Fitting a nanobody to a bacterial TfoX N-terminal domain

The surface covered by this nanobody was a patch of strands and loops on a bacterial TfoX N-terminal domain-containing protein. Methionines, isoleucines and tryptophans made part of it greasy, while lysines and arginines gave another part a positive charge. All the structures and changes in binding described here came from computation, and none was measured.

The target sequence: MKRRKGCTEQKMFGGVCFMINGNMCVGPWKGSLIVRLAKEDHEKTQSLPHAKPMDITGRVMKGWARIEPAGISDDDDLKTWIDRAAKHARSLPAK

The starting nanobody: QVQLVEYGGGSVQAGGYLRLSCVASGSVDGILIEGWYRQAPGKERELVASIDSDGDTEYADSVKGRFTISRDNAKNTVYLQMNSLKPEDTAVYYCAALMLGENWKLYWGQGTQVTVSS

Folding the sequences together gives this model.
């Protein structure tokens, strides 16, 4: 993730998560990319190629998505996902 | 690492009420979502209620209108208010937290027994 205004790196549990104004933006997970997007866009996001739900709790976490490696292997596709998540994170109250 | 400790389990008559507490300590800033799960004898553990970092809640259909999850961030404590209890609510209740991290892992409390007599 390129350095952007308000963006920081934070090491968590053996990985690096990228935060914007204290809100999680993107993070890696076993070759996939975890992104945080608007809850109201959840169904739209899940209709996009290679986007899978985060449901580790036993229920779907609305707004969160796991982007499979095939969806981020192209640098332009990776950048698109990161830009979407950054836009959402900047819209949240600073923490 | 986060540590979760449940309080408030016990025995009550049908129609009664209980309030469970889950106190979190340690790396609490990494918690994404917290929840209450339960496991009745001979059954699989099921999610009862959850609350995310925005305060949004979700409930299993079997408890909607009877159970309420809430959070006090100053005390790092999540509550489950259980009203209109039924014998089928009898189970061990577990607090859990989903933590940020490379492996995206649920952390569990020790569990507290809830027994509802008819």
């Amino acid at each position: 993730m390129k350095r952007r205004k308000g963006c920081t790196e934070q090491k968590m549990f053996g990985g690096v998560c990228f935060m914007i104004n204290g809100n999680m933006c993107v993070g890696p997970w076993k070759g996939s990319l975890i992104v945080r997007l608007a809850k109201e866009d959840h169904e739209k996001t899940q209709s996009l190629p290679h986007a899978k739900p985060m449901d580790i709790t036993g229920r779907v976490m609305k707004g969160w998505a796991r982007i499979e490696p095939a969806g981020i292997s192209d640098d332009d596709d990776l950048k698109t996902w990161i830009d979407r998540a950054a836009k959402h994170a900047r819209s949240l109250p600073a923490k | 690492q986060v540590q979760l400790v449940e309080y408030g389990g016990g025995s009550v008559q049908a129609g009664g009420y209980l309030r469970l507490s889950c106190v979190a300590s340690g790396s609490v800033d990494g918690i994404l979502i917290e929840g209450w799960y339960r496991q009745a004898p001979g059954k699989e553990r099921e999610l009862v209620a959850s609350i995310d970092s925005d305060g949004d809640t979700e409930y299993a259909d079997s408890v909607k209108g009877r159970f309420t999850i809430s959070r006090d961030n100053a005390k790092n404590t999540v509550y489950l208010q259980m009203n209109s209890l039924k014998p089928e609510d009898t189970a061990v209740y577990y607090c859990a937290a989903l933590m940020l991290g490379e492996n995206w892992k649920l952390y569990w409390g020790q569990g507290t027994q809830v027994t509802v007599s008819s």

Residues were numbered sequentially along each chain, without an antibody numbering scheme. At the start, the binder's CDR2 loop set aspartates against the target's Arg36 and Lys39, its CDR3 lay over the greasy area, and its CDR1 and framework met the target's Thr57, Arg59 and Trp64. Each round edited the best design so far, called the reference, and was judged against it.

Round one changed the binder's Asp52 to Arg and Tyr59 to Asp, both in CDR2. Asp52 had formed a salt bridge with the target's Lys39, and Tyr59 a backbone hydrogen bond with the target's Arg59. The variant ranked far worse and could not be placed reliably on the target. A positive charge facing a lysine was a plausible cause, although the two edits were not separated.

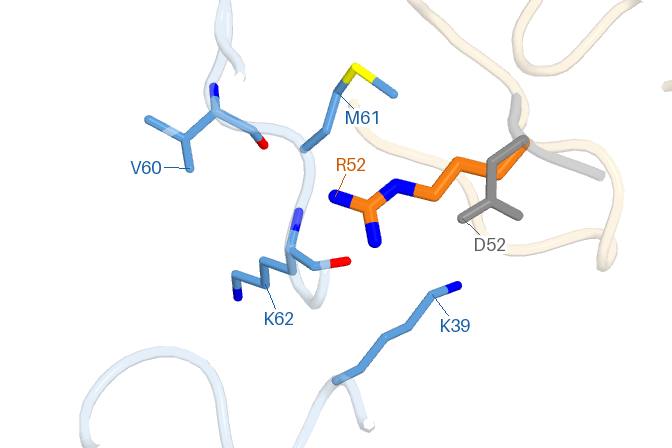
Asp52 to Arg, overlaid on the reference pose, with the old side chain in gray, the new one in orange, and target residues Lys39, Val60, Met61 and Lys62 in blue. Here and below, any dashes link polar atoms that lie close in one sampled model; some don't hold up in repeat predictions, and the text doesn't count them.

In round two, the binder's Asp56 to Ile in CDR2 came with Glu102 to Asp in CDR3. The aspartate had paired with target Lys39, while the glutamate had rested on target Gly14 and made a backbone hydrogen bond with target Trp29. Computed binding went down sharply, and no dependable pose emerged. Isoleucine could not replace a salt bridge, which may have mattered, but the shorter acid could also have contributed.

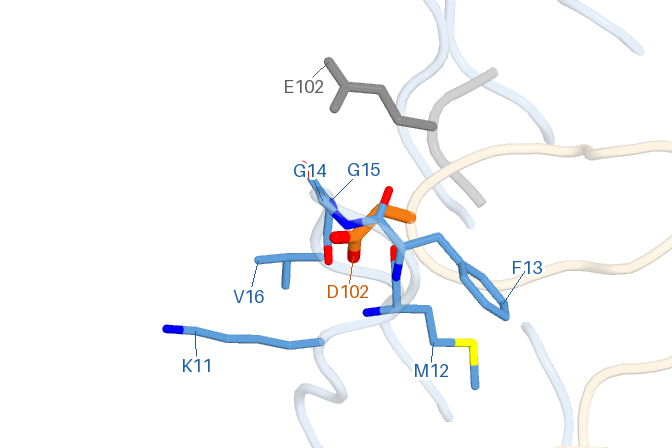
Glu102 to Asp, overlaid on the reference pose beside the target stretch from Lys11 to Val16.

Round three tried Glu102 to Arg alone, reversing the charge of the binder residue that touched target Gly14 and Trp29. The design ranked about the same, and the reference stayed. The arginine only grazed Trp29, so the glutamate's contacts seemed to have been worth little.

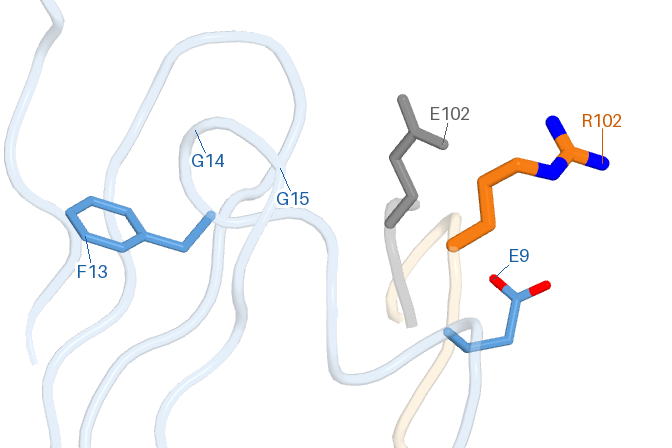
Glu102 to Arg near target residues Glu9, Phe13, Gly14 and Gly15.

Round four combined the binder's Ser53 to Tyr in CDR2 with Trp104 to Phe in CDR3. The serine had brushed target Arg36, and the tryptophan had nestled among the target's Met24, Trp29, Ile34, Met54 and Trp64. Predicted binding was essentially unchanged. The tyrosine lay against Arg36 and Trp64 and hydrogen bonded to the latter, while the phenylalanine gave up Trp64 and picked up target Gly27 and Pro28. A smaller ring apparently could serve here, at least alongside the tyrosine, but neither edit was kept.

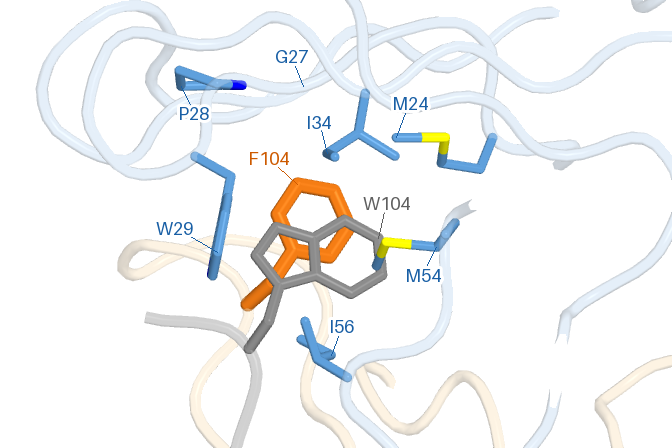
Trp104 to Phe among target residues Met24, Gly27, Pro28, Trp29, Ile34 and Met54.

The binder edits in round five were Tyr59 to Arg and, in CDR3, Leu106 to Tyr. The old tyrosine had its backbone hydrogen bond with target Arg59, and the leucine just reached target Ile56 and Thr57. This pair was predicted to bind more weakly. Its placement was uncertain, so either repulsion between arginines or a poor fit of the new ring remained possible.

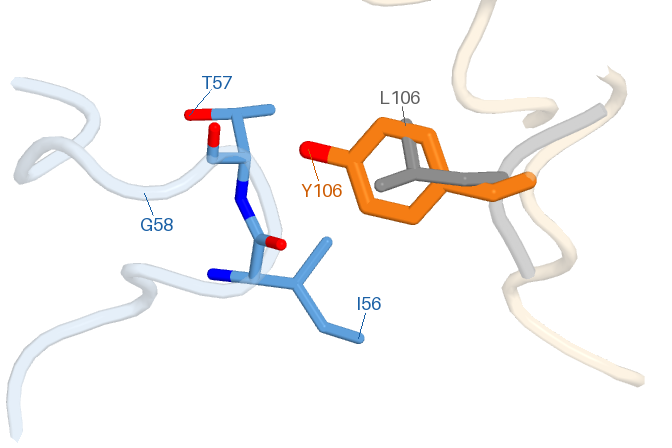
Leu106 to Tyr, overlaid on the reference pose next to target residues Ile56, Thr57 and Gly58.

Round six took the binder's Asp56 to Trp, Met99 to Gln and Trp104 to Phe. Asp56 had bridged to target Lys39, Met99 in CDR3 had no lasting contact, and Trp104 had covered the greasy patch. By the model, the variant was far less likely to bind, and it had no trustworthy pose. Since the phenylalanine had been tolerated in round four, suspicion fell mainly on the lost acid.

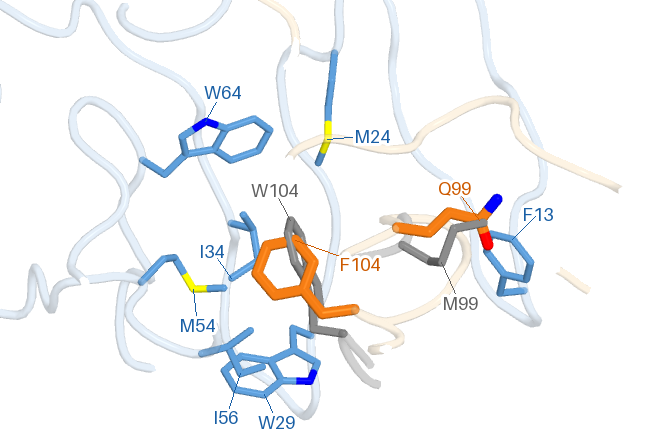
Trp104 to Phe and Met99 to Gln, overlaid on the reference pose with target residues including Phe13, Met24, Trp29 and Trp64.

Round seven paired the binder's Ser53 to Lys with Leu106 to Tyr. Both old residues had made only glancing contacts, the serine with target Arg36 and the leucine with target Ile56 and Thr57. The design ranked worse, with no reliable geometry. A lysine near Arg36 may have been repelled, though the tyrosine had now appeared in two losing variants and could equally have been responsible.

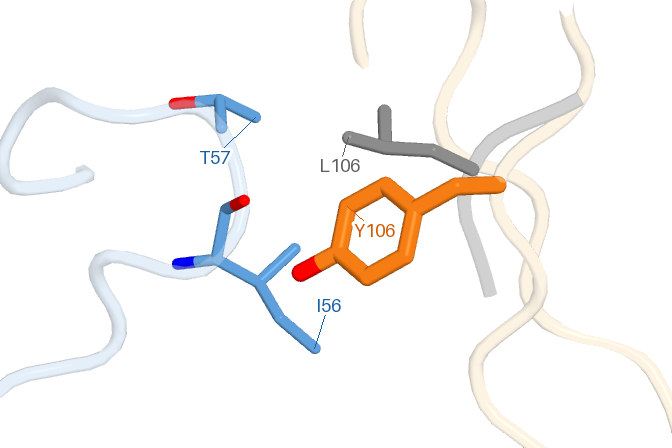
Leu106 to Tyr, overlaid on the reference pose beside target residues Ile56 and Thr57.

Round eight changed the binder's Asn103 to His, at a CDR3 position that had skimmed target Trp29. Computed binding held about level, and the edit was set aside. The histidine found no consistent partner, suggesting that this position contributed little in this pose.

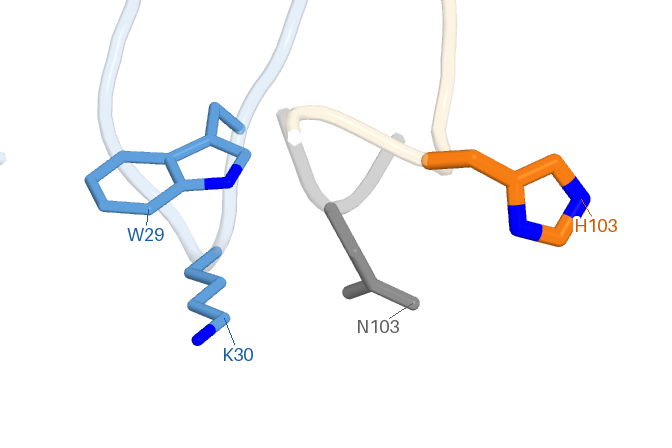
Asn103 to His near target residues Trp29 and Lys30.

Round nine edited the binder's CDR2 with Asp54 to Met, Glu58 to Asp and Tyr59 to Asn. Asp54 had formed salt bridges with target Arg36 and Lys39, Glu58 had lightly touched target Arg59, Val60 and Lys62, and Tyr59 had made its backbone hydrogen bond. Together the edits were predicted to diminish binding greatly, leaving the pose unresolved. Removing an acid from between two positive groups was the likeliest explanation, though it was not tested alone.

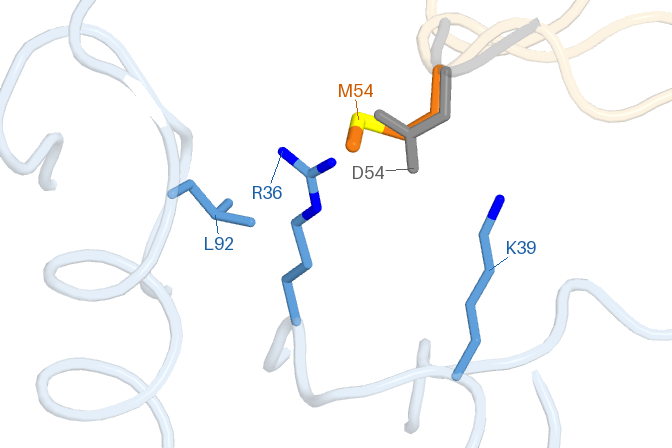
Asp54 to Met, overlaid on the reference pose with target residues Arg36, Lys39 and Leu92.

Round ten brought the binder's Tyr59 to Asn together with Leu100 to Ile and Glu102 to Met in CDR3. On the target, the tyrosine had bonded to Arg59, the leucine had leaned on Met12 and Met24, and the glutamate had met Gly14 and Trp29. The ranking hardly moved, so the reference stood. The asparagine made no stable contact, the isoleucine settled on target Met19, the methionine grazed target Val16, and binder Leu106 came to rest on target Thr57. The binder's Tyr59 thus looked dispensable, pointing further toward the lost aspartates in rounds one and nine.

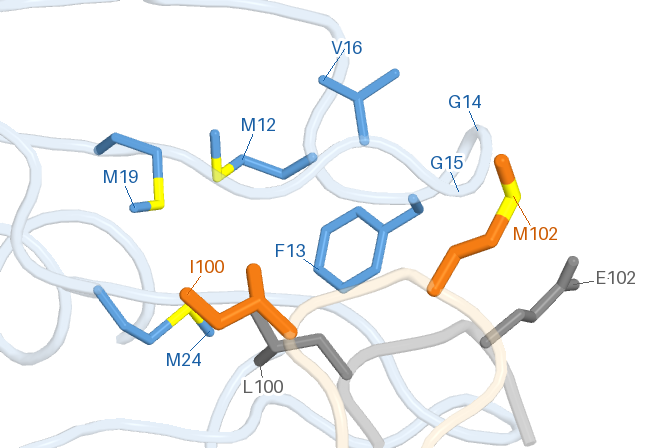
Glu102 to Met and Leu100 to Ile with target residues Met12 through Val16, Met19 and Met24.

In round eleven, the binder's Tyr59 to Asn accompanied Leu106 to Phe, replacing the residue bonded to target Arg59 and the one at the edge of target Ile56 and Thr57. The variant was about as likely to bind, by the model, and was not adopted. The asparagine had no steady partner and the phenylalanine stayed peripheral, but the pose shifted. Binder Leu47, Asp56 and Leu100 gained packing against target Gly58, Lys39 and Gly27, respectively, while binder Leu98 lost target Met61. These changes may have cancelled out.

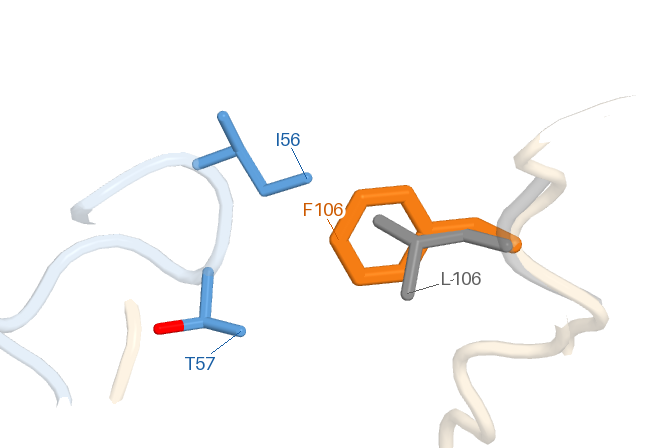
Leu106 to Phe beside target residues Ile56 and Thr57, with the old binder overlaid on the new pose.

Round twelve changed the binder's Trp104 to Ile and Lys105 to Glu in CDR3. The tryptophan had contacted target Met24, Trp29, Ile34, Met54 and Trp64, whereas the lysine had no regular contact. This design was predicted to bind far more tightly and became the reference. The isoleucine sat against target Gly27, Trp29 and Ile34, and its backbone hydrogen bonded to the backbone of target Pro28. A compact, branched side chain may have let the loop approach that strand closely enough to pair with it. The glutamate made no steady contact, but its charge could have suited this basic surface, so the credit belonged to the pair.

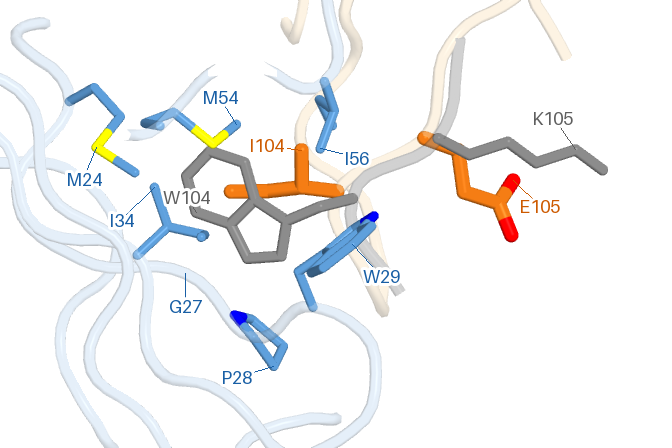
Trp104 to Ile and Lys105 to Glu near target residues Gly27, Pro28, Trp29 and Ile34, with the old binder overlaid on the new pose.

Round thirteen changed only the binder's Asp56 to Ser, at a position still salt bridged to target Lys39. Computed binding fell steeply, and the binder no longer had a well-defined placement. This isolated what rounds two and six had suggested: the position seemed to need a negative charge, and a small polar group was no substitute.

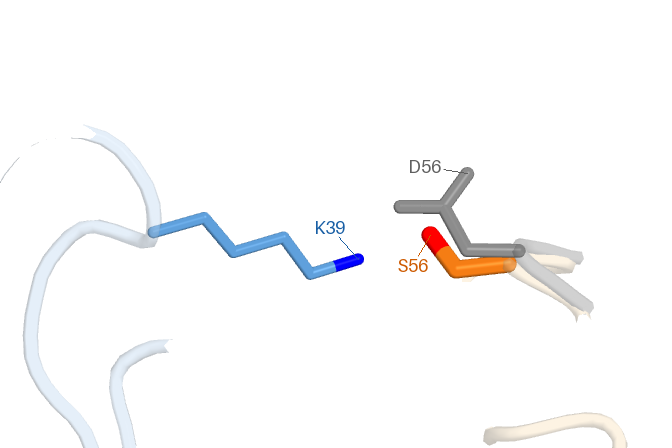
Asp56 to Ser, overlaid on the reference pose beside target Lys39.

Round fourteen made three edits in the binder's CDR3: Leu100 to Phe, Glu102 to Arg and Asn103 to His. In the current reference, the leucine lay on target Phe18 and Met19, and the other two brushed target Pro28. The variant ranked worse. The phenylalanine met target Cys17, Met19 and Met24, the arginine paired backbone to backbone with target Val16, and the histidine skimmed target Gly15 and Cys17. Binder Ile33 and Ser50 also gained contacts with target Arg59, as did binder Leu47 with target Gly58. These added contacts did not explain the loss, though the larger ring may have displaced the loop.

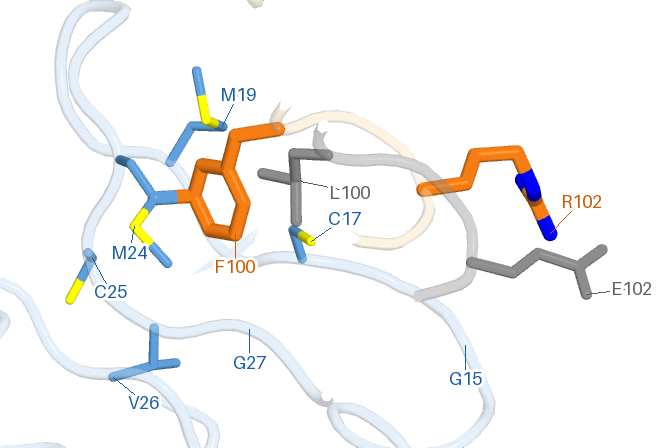
Leu100 to Phe and Glu102 to Arg with target residues including Gly15, Cys17, Met19 and Met24.

Round fifteen turned to CDR1, changing the binder's Ile33 to Glu where it had rested against target Met61. The edit was predicted to boost binding and was carried into the reference. The glutamate kept that contact and added a salt bridge with target Arg59, while binder Leu98 gained packing on target Thr57. Glutamate probably suited the spot because its carbon stem could lie along the methionine while its charged tip reached the arginine.

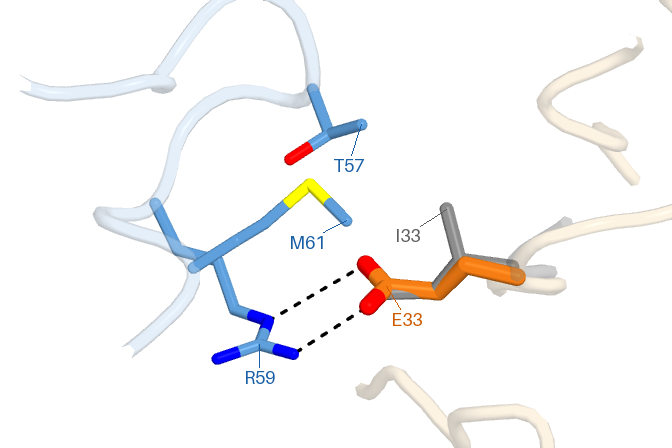
Ile33 to Glu among target residues Thr57, Arg59 and Met61.

Round sixteen tried the binder's Asp56 to Val and Glu58 to Val. The aspartate had paired with target Lys39, and the glutamate by now both lay against target Arg59 and formed a salt bridge with it. By the model, binding became less likely. Binder Val56 scarcely reached the lysine, and Val58 kept the packing on the arginine without the charge pairing. Nonpolar contact apparently could not make up for the missing acids.

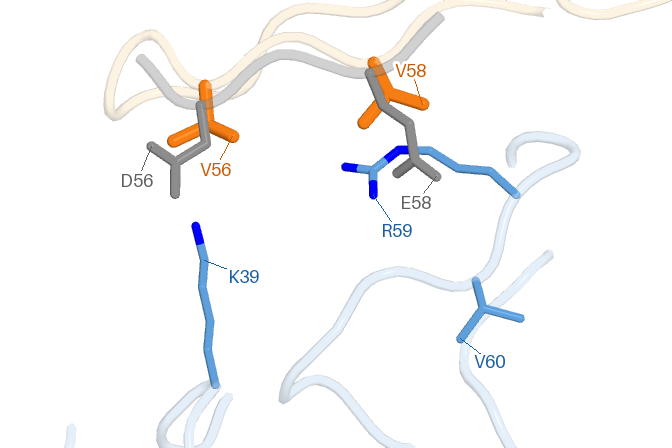
Glu58 to Val and Asp56 to Val with target residues Lys39, Arg59 and Val60.

In round seventeen, the binder's Leu100 to Thr came with Glu102 to Ala. The leucine had covered target Phe18 and Met19, and the glutamate had grazed target Gln10 and Pro28. Computed binding went down. The threonine contacted target Cys17 instead, the alanine made faint contacts with target Phe13, Gly15, Val16 and Pro28, and binder Ser53 lost a hydrogen bond to target Lys95. As position 102 had tolerated other substitutions, the smaller, more polar threonine was the likelier cause.

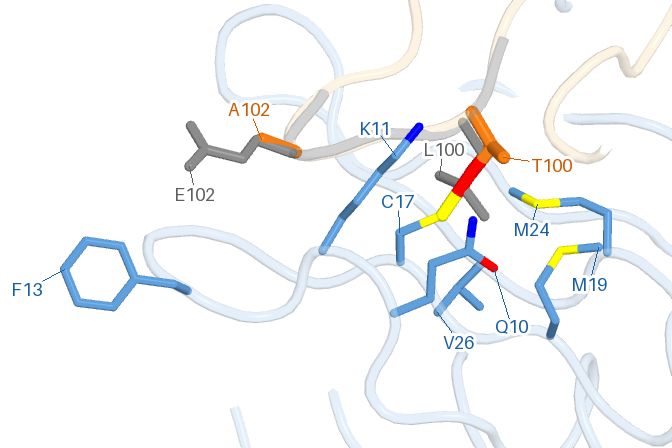
Leu100 to Thr and Glu102 to Ala with target residues including Gln10, Phe13, Cys17 and Met19.

Round eighteen combined the binder's Asp56 to Glu, Glu102 to Arg and Asn103 to His. The aspartate had held target Lys39, the glutamate had brushed target Gln10 and Pro28, and the asparagine had lightly touched target Pro28 and Trp29. The design ranked better, and all three edits entered the reference. Binder Glu56 preserved the salt bridge, the histidine settled against Pro28, and the arginine only skimmed target Phe18 and Pro28. The longer acid or the histidine's packing may have helped, but no edit was isolated in this background. Each CDR3 edit had made little difference alone in the starting design.

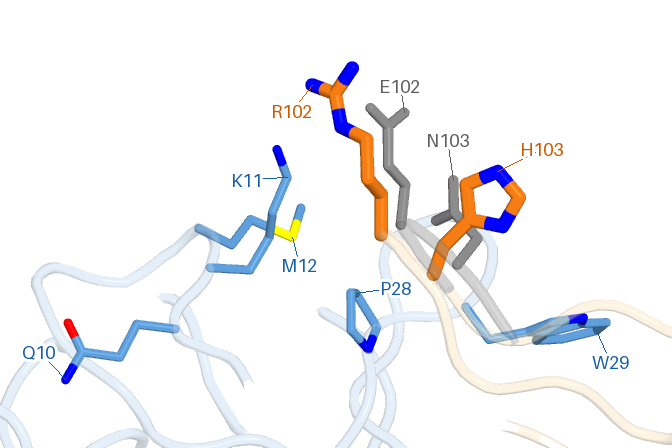
Glu102 to Arg and Asn103 to His near target residues Gln10, Lys11, Met12, Pro28 and Trp29.

Round nineteen changed the binder's Leu100 to Phe alone, replacing the side chain that lay on target Phe18 and Met19. The variant was predicted to bind far more weakly and was dropped. The ring contacted target Cys17, Met19, Met24, Val26 and Trp64. Elsewhere, binder Glu33 gained packing and a hydrogen bond with target Thr57, and binder Asp52 a salt bridge with target Arg59. However, binder Tyr37 lost its packing on Thr57, binder Ser53 its hydrogen bond to target Lys95, and binder Asp54 its salt bridge with target Arg36. Making room for the ring seemed to disturb the wider interface, which also fitted round fourteen.

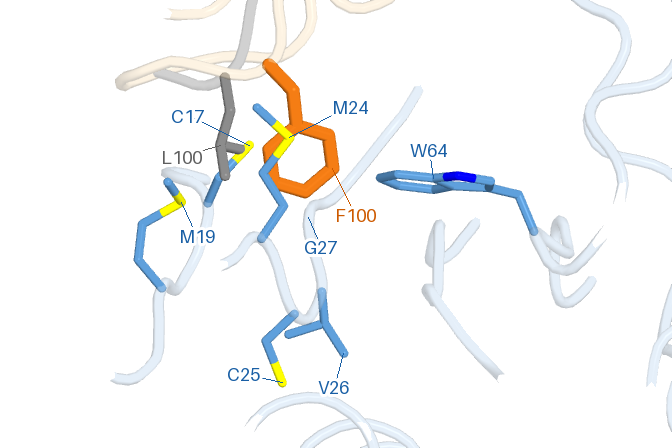
Leu100 to Phe among target residues Cys17, Met19, Met24, Val26 and Trp64.

The best design overall came from round eighteen. It carried Ile33 to Glu, Asp56 to Glu, Glu102 to Arg, Asn103 to His, Trp104 to Ile and Lys105 to Glu. It ranked far better than the start, and its interface was predicted with confidence.

The final nanobody: QVQLVEYGGGSVQAGGYLRLSCVASGSVDGILEEGWYRQAPGKERELVASIDSDGETEYADSVKGRFTISRDNAKNTVYLQMNSLKPEDTAVYYCAALMLGRHIELYWGQGTQVTVSS

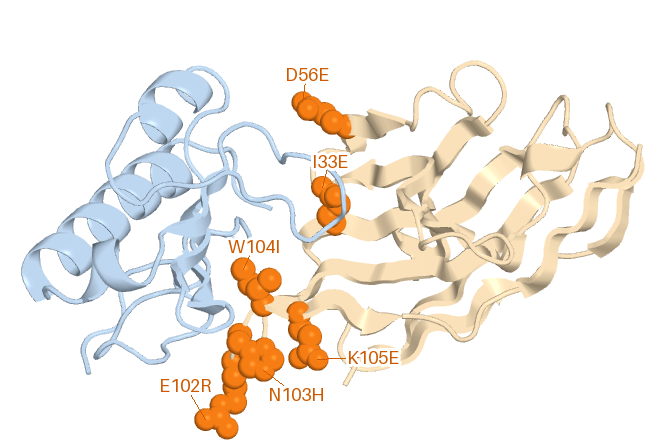
The whole final complex, with the target in pale blue, the binder in pale orange, and the side chains that differ from the start as orange spheres.

Taken together, the predictions favored acids facing the target's basic residues. Binder Glu33 and Glu58 paired with target Arg59, binder Asp54 with target Arg36 and Lys95, and binder Glu56 with target Lys39. The evidence was clearest at position 33, where an acid alone improved the ranking, and at position 56, where every variant lacking Asp or Glu ranked lower. Binder Ser50 and Ser53 added hydrogen bonds to this network.

On the greasy area, the predictions favored medium-sized aliphatic side chains: binder Leu100 on target Phe18 and Met19, and binder Ile104, introduced together with Glu105, against the target strand around Pro28, with binder His103 alongside. The binder's Leu32, Tyr37, Leu47, Leu98 and Leu106 supplied further packing, although only the last was ever varied, and its positions 59 and 102 were comparatively forgiving. By these predictions, the things to avoid were stripping acids from CDR2 or adding positive charge there, placing phenylalanine at position 100, and, less certainly, placing threonine at 100 or tyrosine at 106.